The target was a bacterial four helix bundle protein.

Target sequence: MSERINSYRDLKVYKKSFDFQQEIYIITKEFPLEERYSLTDQIRRSSRSIGSNIAEAWQKRLYIAHFISKLTDSDGELAETQHWIDTAYACKYISDEKKSKLFIDSEEIGRMLGGMINKPEKFCKENN

Starting nanobody (VHH), numbered sequentially along its chain: EVQLVESGGGLVQAGGSLRLSCVASGIIVSKVSMAWYRQPPGNERDWVATIKNRITAYADSVKGRFTVSRDNAKNTLYLQMNSLEPEDTATYYCWDNDNEIWGQGTLVTVSS

Modelled complex:
């Protein structure tokens, strides 16, 4: 089979985003219970939204403007997740090493999103 | 009700420039995803440029020549078109991506 993209699940950026949000899930299990309905809730929500917005973008790709709009939302959730990672680090919930790895992964996702936004015609069929 | 009114089209020599305007009512241009499309004679509408928040994106055929922008005070979307070529001849449409509303279009003709 050629490297066709038949589902949002086949997108490299989606796969990377899913692994990233699962890493966040695992790490946040170790956060203090007092954060359960604050930092833990917020970082899980934002990190999971990265992939959900990518999935929605794929489903809306008939219209390039819709595709770009949802990828922009995903990029926003990525930035919010980076903010929560900085917060978790400042609270001493994660190590220097873990923070650095999470940022490397998040920046790779950001570059992938940027690439898709810059070259949307590769992913879309336009019929407006 | 959302209304989009384009203007600024006309006849221009190859290599020239035009600035298209799209005045919006019923929405706040800075709060929605907006786009420009164009329809060459006898062809389908093609995507040209999109702007949402501070992010802009362009079709490969217009990159480096066209710039999309907004004026929030005038609630107006712009398309600055430089280094125009005969292949840019088309009716240009403003598109409100969130409400899926088209403007009426403005014709741009580029002579060789």
């Amino acid at each position: 089979m050629s490297e066709r993209i038949n589902s949002y699940r086949d997108l490299k950026v989606y796969k990377k985003s899913f692994d990233f949000q699962q890493e966040i899930y695992i790490i946040t299990k170790e956060f203090p219970l007092e954060e359960r309905y604050s930092l833990t809730d917020q970082i899980r929500r934002s990190s999971r939204s990265i992939g959900s917005n990518i999935a929605e973008a794929w489903q809306k790709r008939l219209y390039i403007a819709h595709f770009i709009s949802k990828l922009t939302d995903s990029d926003g959730e990525l930035a919010e997740t980076q903010h929560w990672i900085d917060t978790a680090y400042a609270c001493k919930y994660i190590s220097d090493e873990k923070k650095s790895k999470l940022f490397i992964d998040s920046e790779e996702i950001g570059r992938m999103l940027g690439g898709m936004i810059n070259k949307p015609e590769k992913f879309c069929k336009e019929n407006n | 009700e959302v209304q989009l009114v384009e203007s600024g089209g006309g006849l221009v020599q190859a290599g020239g420039s035009l600035r298209l305007s799209c005045v919006a009512s019923g929405i706040i241009v800075s709060k929605v995803s907006m786009a420009w499309y164009r329809q060459p004679p006898g062809n389908e509408r093609d995507w040209v440029a999109t702007i949402k928040n501070r992010i802009t994106a362009y079709a490969d055929s217009v990159k480096g020549r066209f710039t999309v922008s907004r004026d929030n005070a005038k609630n107006t979307l712009y398309l600055q078109m430089n280094s125009l070529e005969p292949e840019d001849t088309a009716t240009y449409y403003c598109w409100d991506n969130d409400n899926e509303i088209w403007g009426q279009g403005t014709l741009v003709t580029v002579s060789s």

Every structure and binding outcome here was predicted from a model of the interface, not measured.

Round 1 introduced I55Y in the binder's CDR2. According to the prediction, this variant bound the target far better than the starting design. Ile55 had rested against target Thr72 alone. Tyr55 kept that contact, reached target Asp75 and Ile117, and hydrogen-bonded to Asp75, while binder Lys52 went from packing against Thr72 to hydrogen-bonding with it. Tyrosine probably suited this mixed surface because it offered both a broad ring for packing and a hydroxyl for the carboxylate. The variant became the working design.

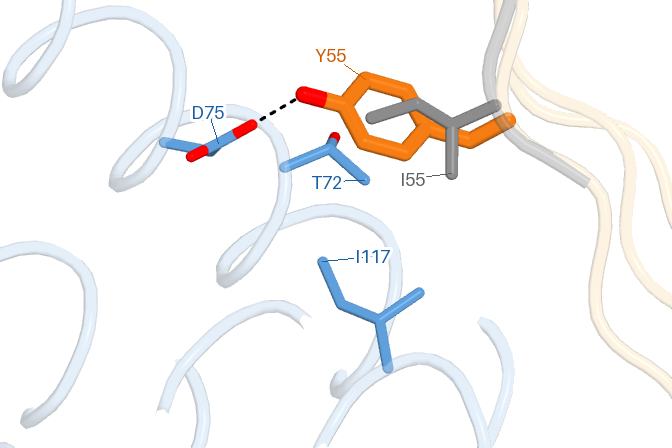
I55Y beside target Thr72, Asp75 and Ile117, with the old side chain in gray, the new one in orange and the target's residues in blue. In every panel, a dashed line is a polar contact in that particular model; the text goes by what most predictions agree on, which may be fewer bonds.

Round 2 tried N97V in CDR3, which was flagged as probably indistinguishable from the working design in predicted binding. Asn97 had hydrogen-bonded to target His66 and to the backbone of Ala65 and His66. Valine gave up the side-chain bonds but still packed against both residues, with a backbone hydrogen bond to His66. Binder Tyr37 gained packing against target Tyr63, as did binder Trp95 against Ala65 and His66, so gains and losses may have balanced. The mutation was not kept.

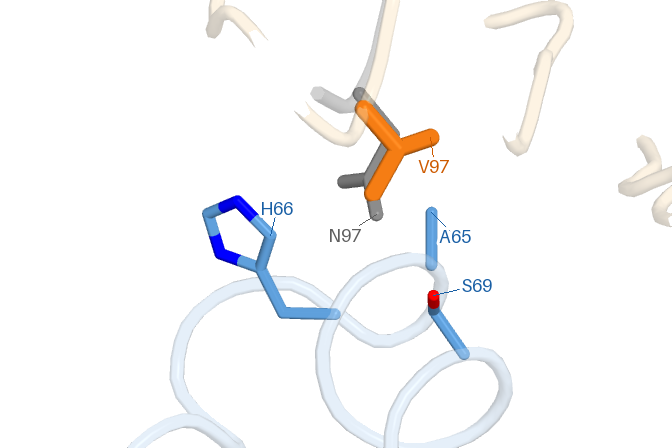
N97V with target Ala65, His66 and Ser69.

Round 3 placed S33P in CDR1. In the model, the variant engaged the target about as strongly as the working design did. Ser33 had only grazed target Ala65 and Ser69, and proline merely grazed Ser69. Binder Asn97 lost hydrogen bonds to target His66 and the Ala65 backbone, and binder Glu100 lost its bond to His66, which suggested that these bonds contributed little. The working design stayed unchanged.

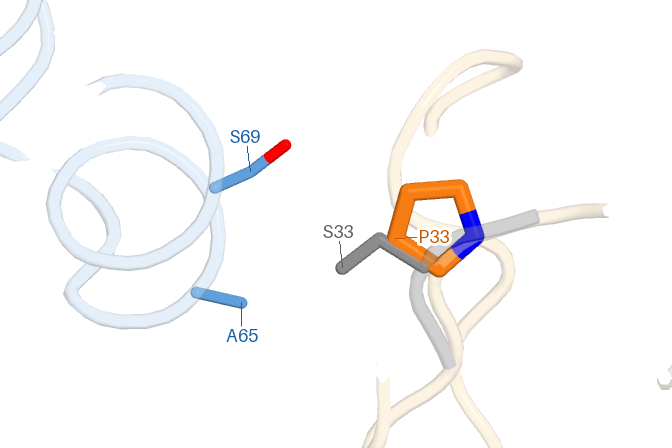
S33P next to target Ala65 and Ser69.

Round 4 combined N53R, Y55V and N97D. When binding was assessed, the variant was predicted to bind far less strongly than the working design. Position 53 had no lasting target contact before or after. Val55 touched target Thr72 but lost Asp75 and Ile117, while Asp97 retained the packing against target Ala65 and His66 and still hydrogen-bonded to His66. Given round 1, removing the tyrosine was a plausible cause, although the three effects could not be separated. All three were dropped.

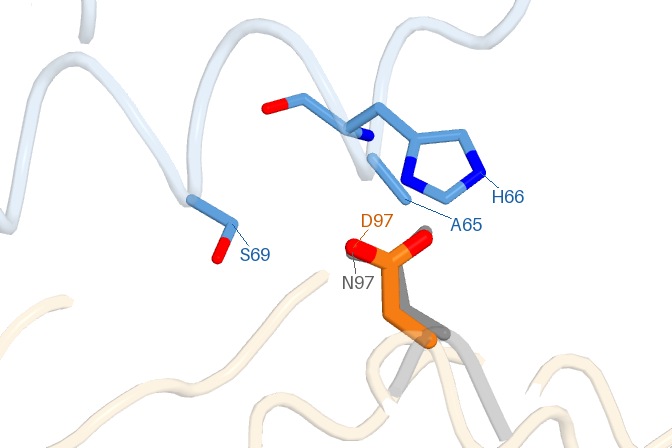
N97D with target Ala65, His66 and Ser69.

Round 5 brought together K52R, R54S and E100I. Carrying these, the binder was expected to attach far less firmly, and they were discarded. Lys52 had formed a salt bridge with target Asp73 and hydrogen bonds with Ser69 and Thr72. Arg54 had brushed target Asp75, and Glu100 had hydrogen-bonded to target His66. The variant could not be placed reliably on the target, so its contacts were unknown. Arginine's bulkier tip may have fitted the lysine's site poorly, and isoleucine could not replace glutamate's hydrogen bond, but neither idea was tested alone.

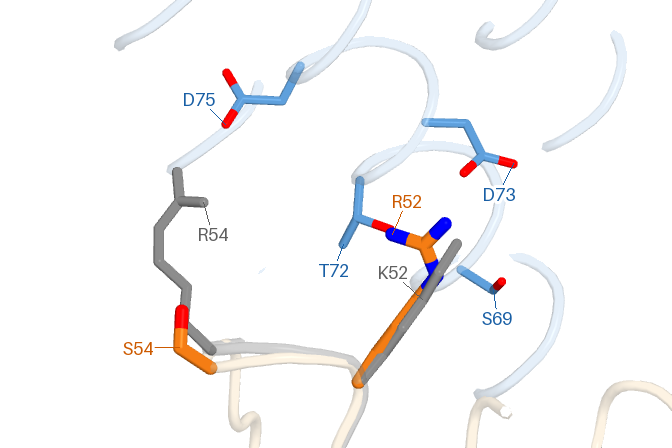
K52R and R54S laid onto the earlier design's pose, with target Ser69, Thr72, Asp73 and Asp75.

Round 6 tested A35M, A59Y and W95T. The prediction had this variant binding far worse than the working design. Ala35 had lain just within reach of target Ala65, and Ala59 of target Glu121, while Trp95 had packed against target Tyr63. Again no trustworthy bound arrangement emerged. Enlarging two small residues might have crowded the interface, and shrinking the tryptophan might have removed support. None of these mutations was carried forward.

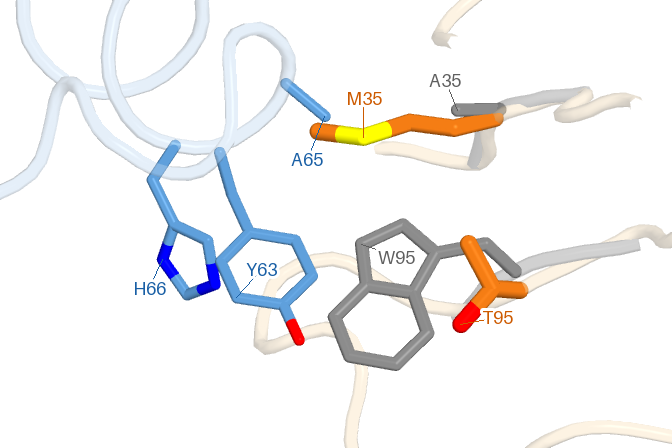
A35M and W95T laid onto the earlier design's pose, with target Tyr63, Ala65 and His66.

Round 7 combined I28T, N53G and N97V, a set flagged by the prediction as probably tighter than the working design. Positions 28 and 53 made no steady contact with the target in either form. Val97 behaved as in round 2, lying against target Ala65 and His66 while binder Tyr37 and Trp95 gained packing. Since N97V alone had been neutral, the contacts did not explain the gain. One or both of the other mutations may have acted indirectly, perhaps through loop shape. All three joined I55Y in the working design.

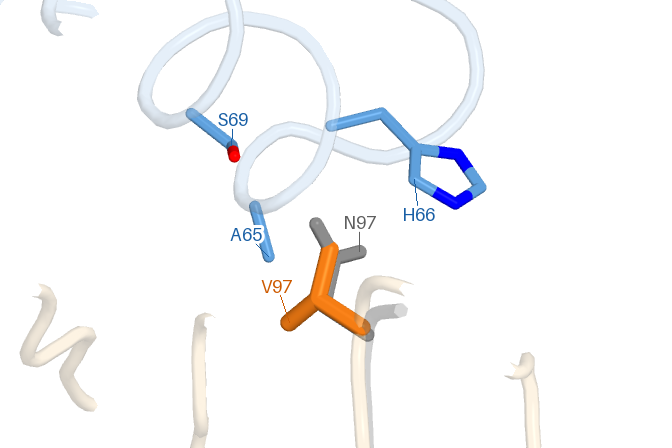
N97V beside target Ala65, His66 and Ser69.

Round 8 introduced Y55I, T56R and V97D. As modelled, the variant engaged the target less strongly than the working design did. Ile55 lost target Asp75 and only skimmed Thr72 and Ile117, and Arg56 lacked the faint contact that Thr56 had made with target Asn118. Asp97 hydrogen-bonded to target His66, but binder Tyr37 no longer packed against target Tyr63, nor binder Trp95 against target Ala65. Poorer packing at both patches could have contributed, and the set was rejected.

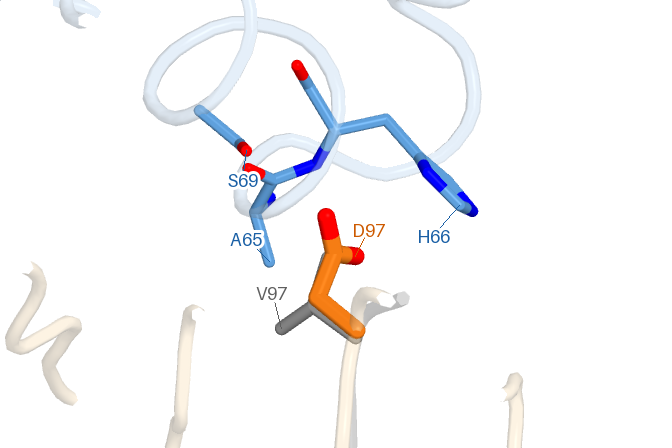
V97D with target Ala65, His66 and Ser69.

Round 9 tested Y55I alone. Assessed for binding, this variant was computed to hold the target less strongly than the working design. Isoleucine again lost the hydrogen bond to target Asp75 and made only glancing contact with Thr72 and Ile117, while binder Lys52 lost its hydrogen bond to Thr72. This reversal of round 1 supported the value of tyrosine in a second background, though the difference was smaller. Tyr55 stayed.

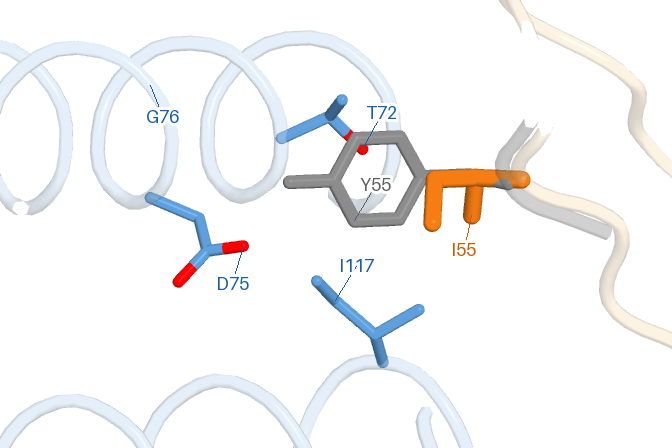
Y55I with target Thr72, Asp75, Gly76 and Ile117.

Round 10 made T50G in CDR2. With this mutation, the binder was predicted to attach far less firmly. Thr50 had packed against target Ile68, whereas glycine, having no side chain, made no steady contact. The change probably left a gap beside a hydrophobic target residue, and it may also have loosened the binder's backbone. A position with a modest-looking contact could therefore matter a great deal. Thr50 was retained.

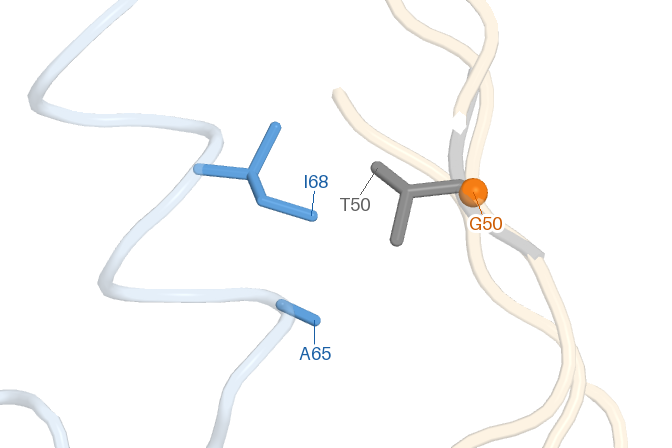
T50G near target Ala65 and Ile68.

Round 11 tried Y55F, which was flagged as probably looser than the working design in the model. Phenylalanine kept a ring against target Thr72 and Ile117 and added Ile68, but without the hydroxyl it lost Asp75. Binder Thr50 also lost its packing against Ile68, and binder Lys63 its hydrogen bond to the backbone of target Asn118. The hydroxyl thus seemed useful, both as a bonding partner and perhaps as a way to position the ring. The mutation was dropped.

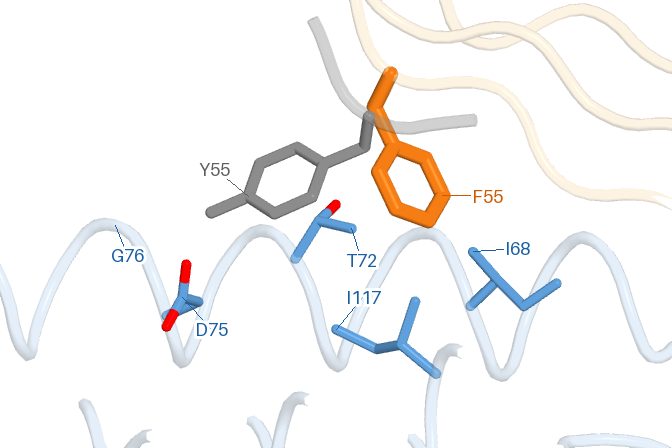
Y55F among target Ile68, Thr72, Asp75, Gly76 and Ile117.

Round 12 combined K52D, Y55M and E100Y. In the prediction, the variant engaged the target far less strongly than the working design did. Asp52 lost the salt bridge to target Asp73 and the hydrogen bonds to Ser69 and Thr72. Met55 packed against target Ile68 and Ile117 but not Asp75, while Tyr100 preserved the packing and hydrogen bonding with target His66. Replacing a positive charge with a negative one near the target's aspartates was probably costly, though its share was not isolated. None was kept.

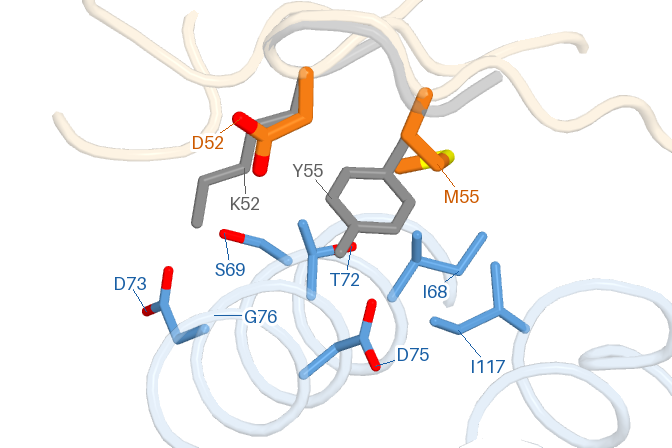
Y55M and K52D with target Ile68, Ser69, Thr72, Asp73, Asp75 and Ile117.

Round 13 returned to S33P. On assessment, the variant was predicted to bind more strongly than the working design. Where Ser33 had only brushed target Ala65 and Ser69, the proline ring now packed against Ser69, although binder Tyr37 lost its packing against Ala65. In round 3 the same mutation had cost Asn97 hydrogen bonds. With valine at that position those bonds were no longer there to lose, which may explain the different outcome, though positions 28 and 53 had also changed. S33P entered the working design.

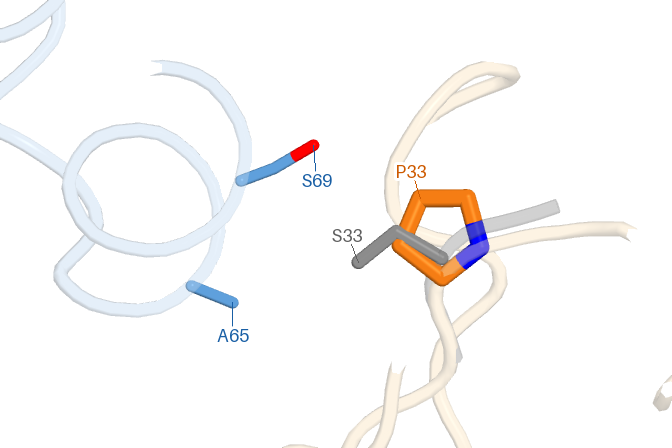
S33P with target Ala65 and Ser69.

Round 14 introduced A57G, Y58Q and D98T. Bearing these, the binder was expected to attach less firmly. The original residues had made only light contacts, Ala57 with target Ile68 and Ile117, Tyr58 with target Asn118, and Asp98 with target Ser69, and their replacements made no steady ones. Binder Tyr55 also traded target Thr72 and Asp75 for packing against Ile68 and a hydrogen bond to the Ile117 backbone. This suggested that nearby residues helped to aim the tyrosine. The set was discarded.

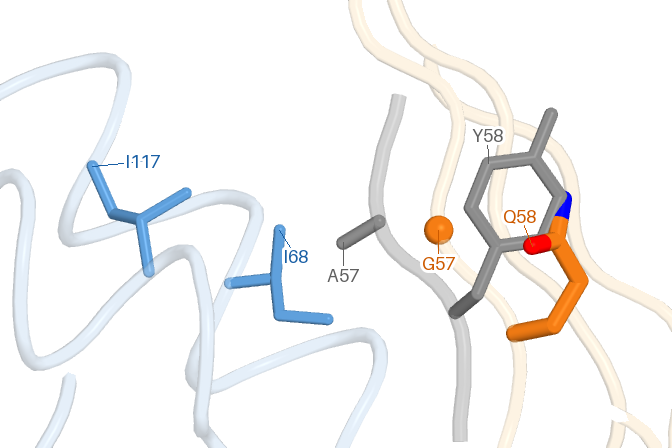
A57G and Y58Q near target Ile68 and Ile117.

Round 15 tested W95T by itself in CDR3. According to the prediction, the variant bound worse than the working design. Trp95 had spread across target Tyr63, Ala65 and His66, and the much smaller threonine held none of them. Binder Tyr37 gained packing against target Ala65, and binder Tyr55 against target Ile117, but this apparently did not make up for the lost indole surface. Trp95 stayed.

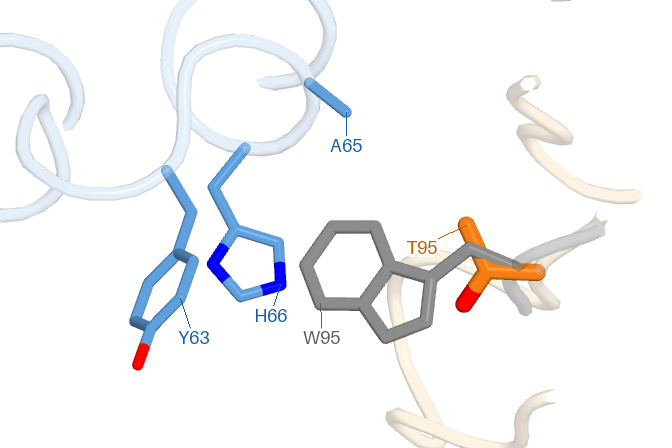
W95T with target Tyr63, Ala65 and His66.

Round 16 tried T50V, flagged in the computation as probably looser than the working design. Valine, similar in size to threonine, kept the packing against target Ile68 and added Ala65, which binder Tyr37 also picked up. The contacts therefore did not explain the decline. Threonine's hydroxyl may have supported the local structure or suited a partly polar setting, an idea that also fitted the glycine result. The mutation was not kept.

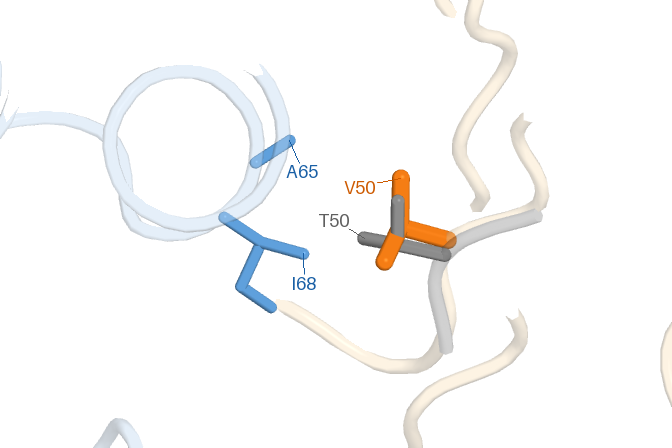
T50V beside target Ala65 and Ile68.

The best design overall was the working design from round 13, which carried I28T, S33P, N53G, I55Y and N97V. It was predicted to bind far better than the starting nanobody, and its interface was modelled with confidence.

Final sequence: EVQLVESGGGLVQAGGSLRLSCVASGITVSKVPMAWYRQPPGNERDWVATIKGRYTAYADSVKGRFTVSRDNAKNTLYLQMNSLEPEDTATYYCWDVDNEIWGQGTLVTVSS

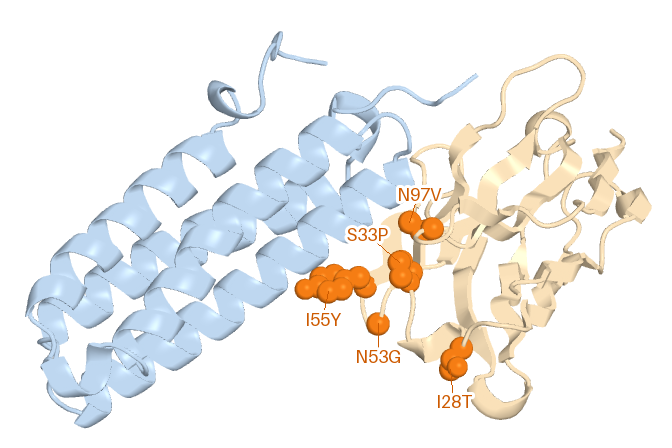
The whole final complex, with the target in pale blue, the binder in pale orange and the side chains that differ from the start as orange spheres.

The predictions favored a binder whose CDR2 matched the polar, acidic stretch of the target helix. That meant lysine at binder position 52, pairing with target Asp73 and hydrogen-bonding to Ser69 and Thr72, and tyrosine at 55, offering a ring to target Thr72 and a hydroxyl to Asp75. Threonine was preferred at binder position 50, against target Ile68. Framework Trp47 covered target Ile64, Ile68, Pro120 and Glu121, although it was never varied.

Around target Tyr63, Ala65 and His66, the predictions favored packing, supplied by a large aromatic at binder position 95 alongside Tyr37, Val97 and Glu100. Valine at 97 was neutral alone and part of a gain only with Thr28 and Gly53, and proline at 33 helped only once those three were present.

The single changes to avoid, by these predictions, were isoleucine or phenylalanine at binder position 55, glycine or valine at 50, and threonine at 95. Replacing Lys52, enlarging Ala35 and Ala59, and trimming Ala57 and Tyr58 also looked unfavorable, though that evidence came only from combined mutations.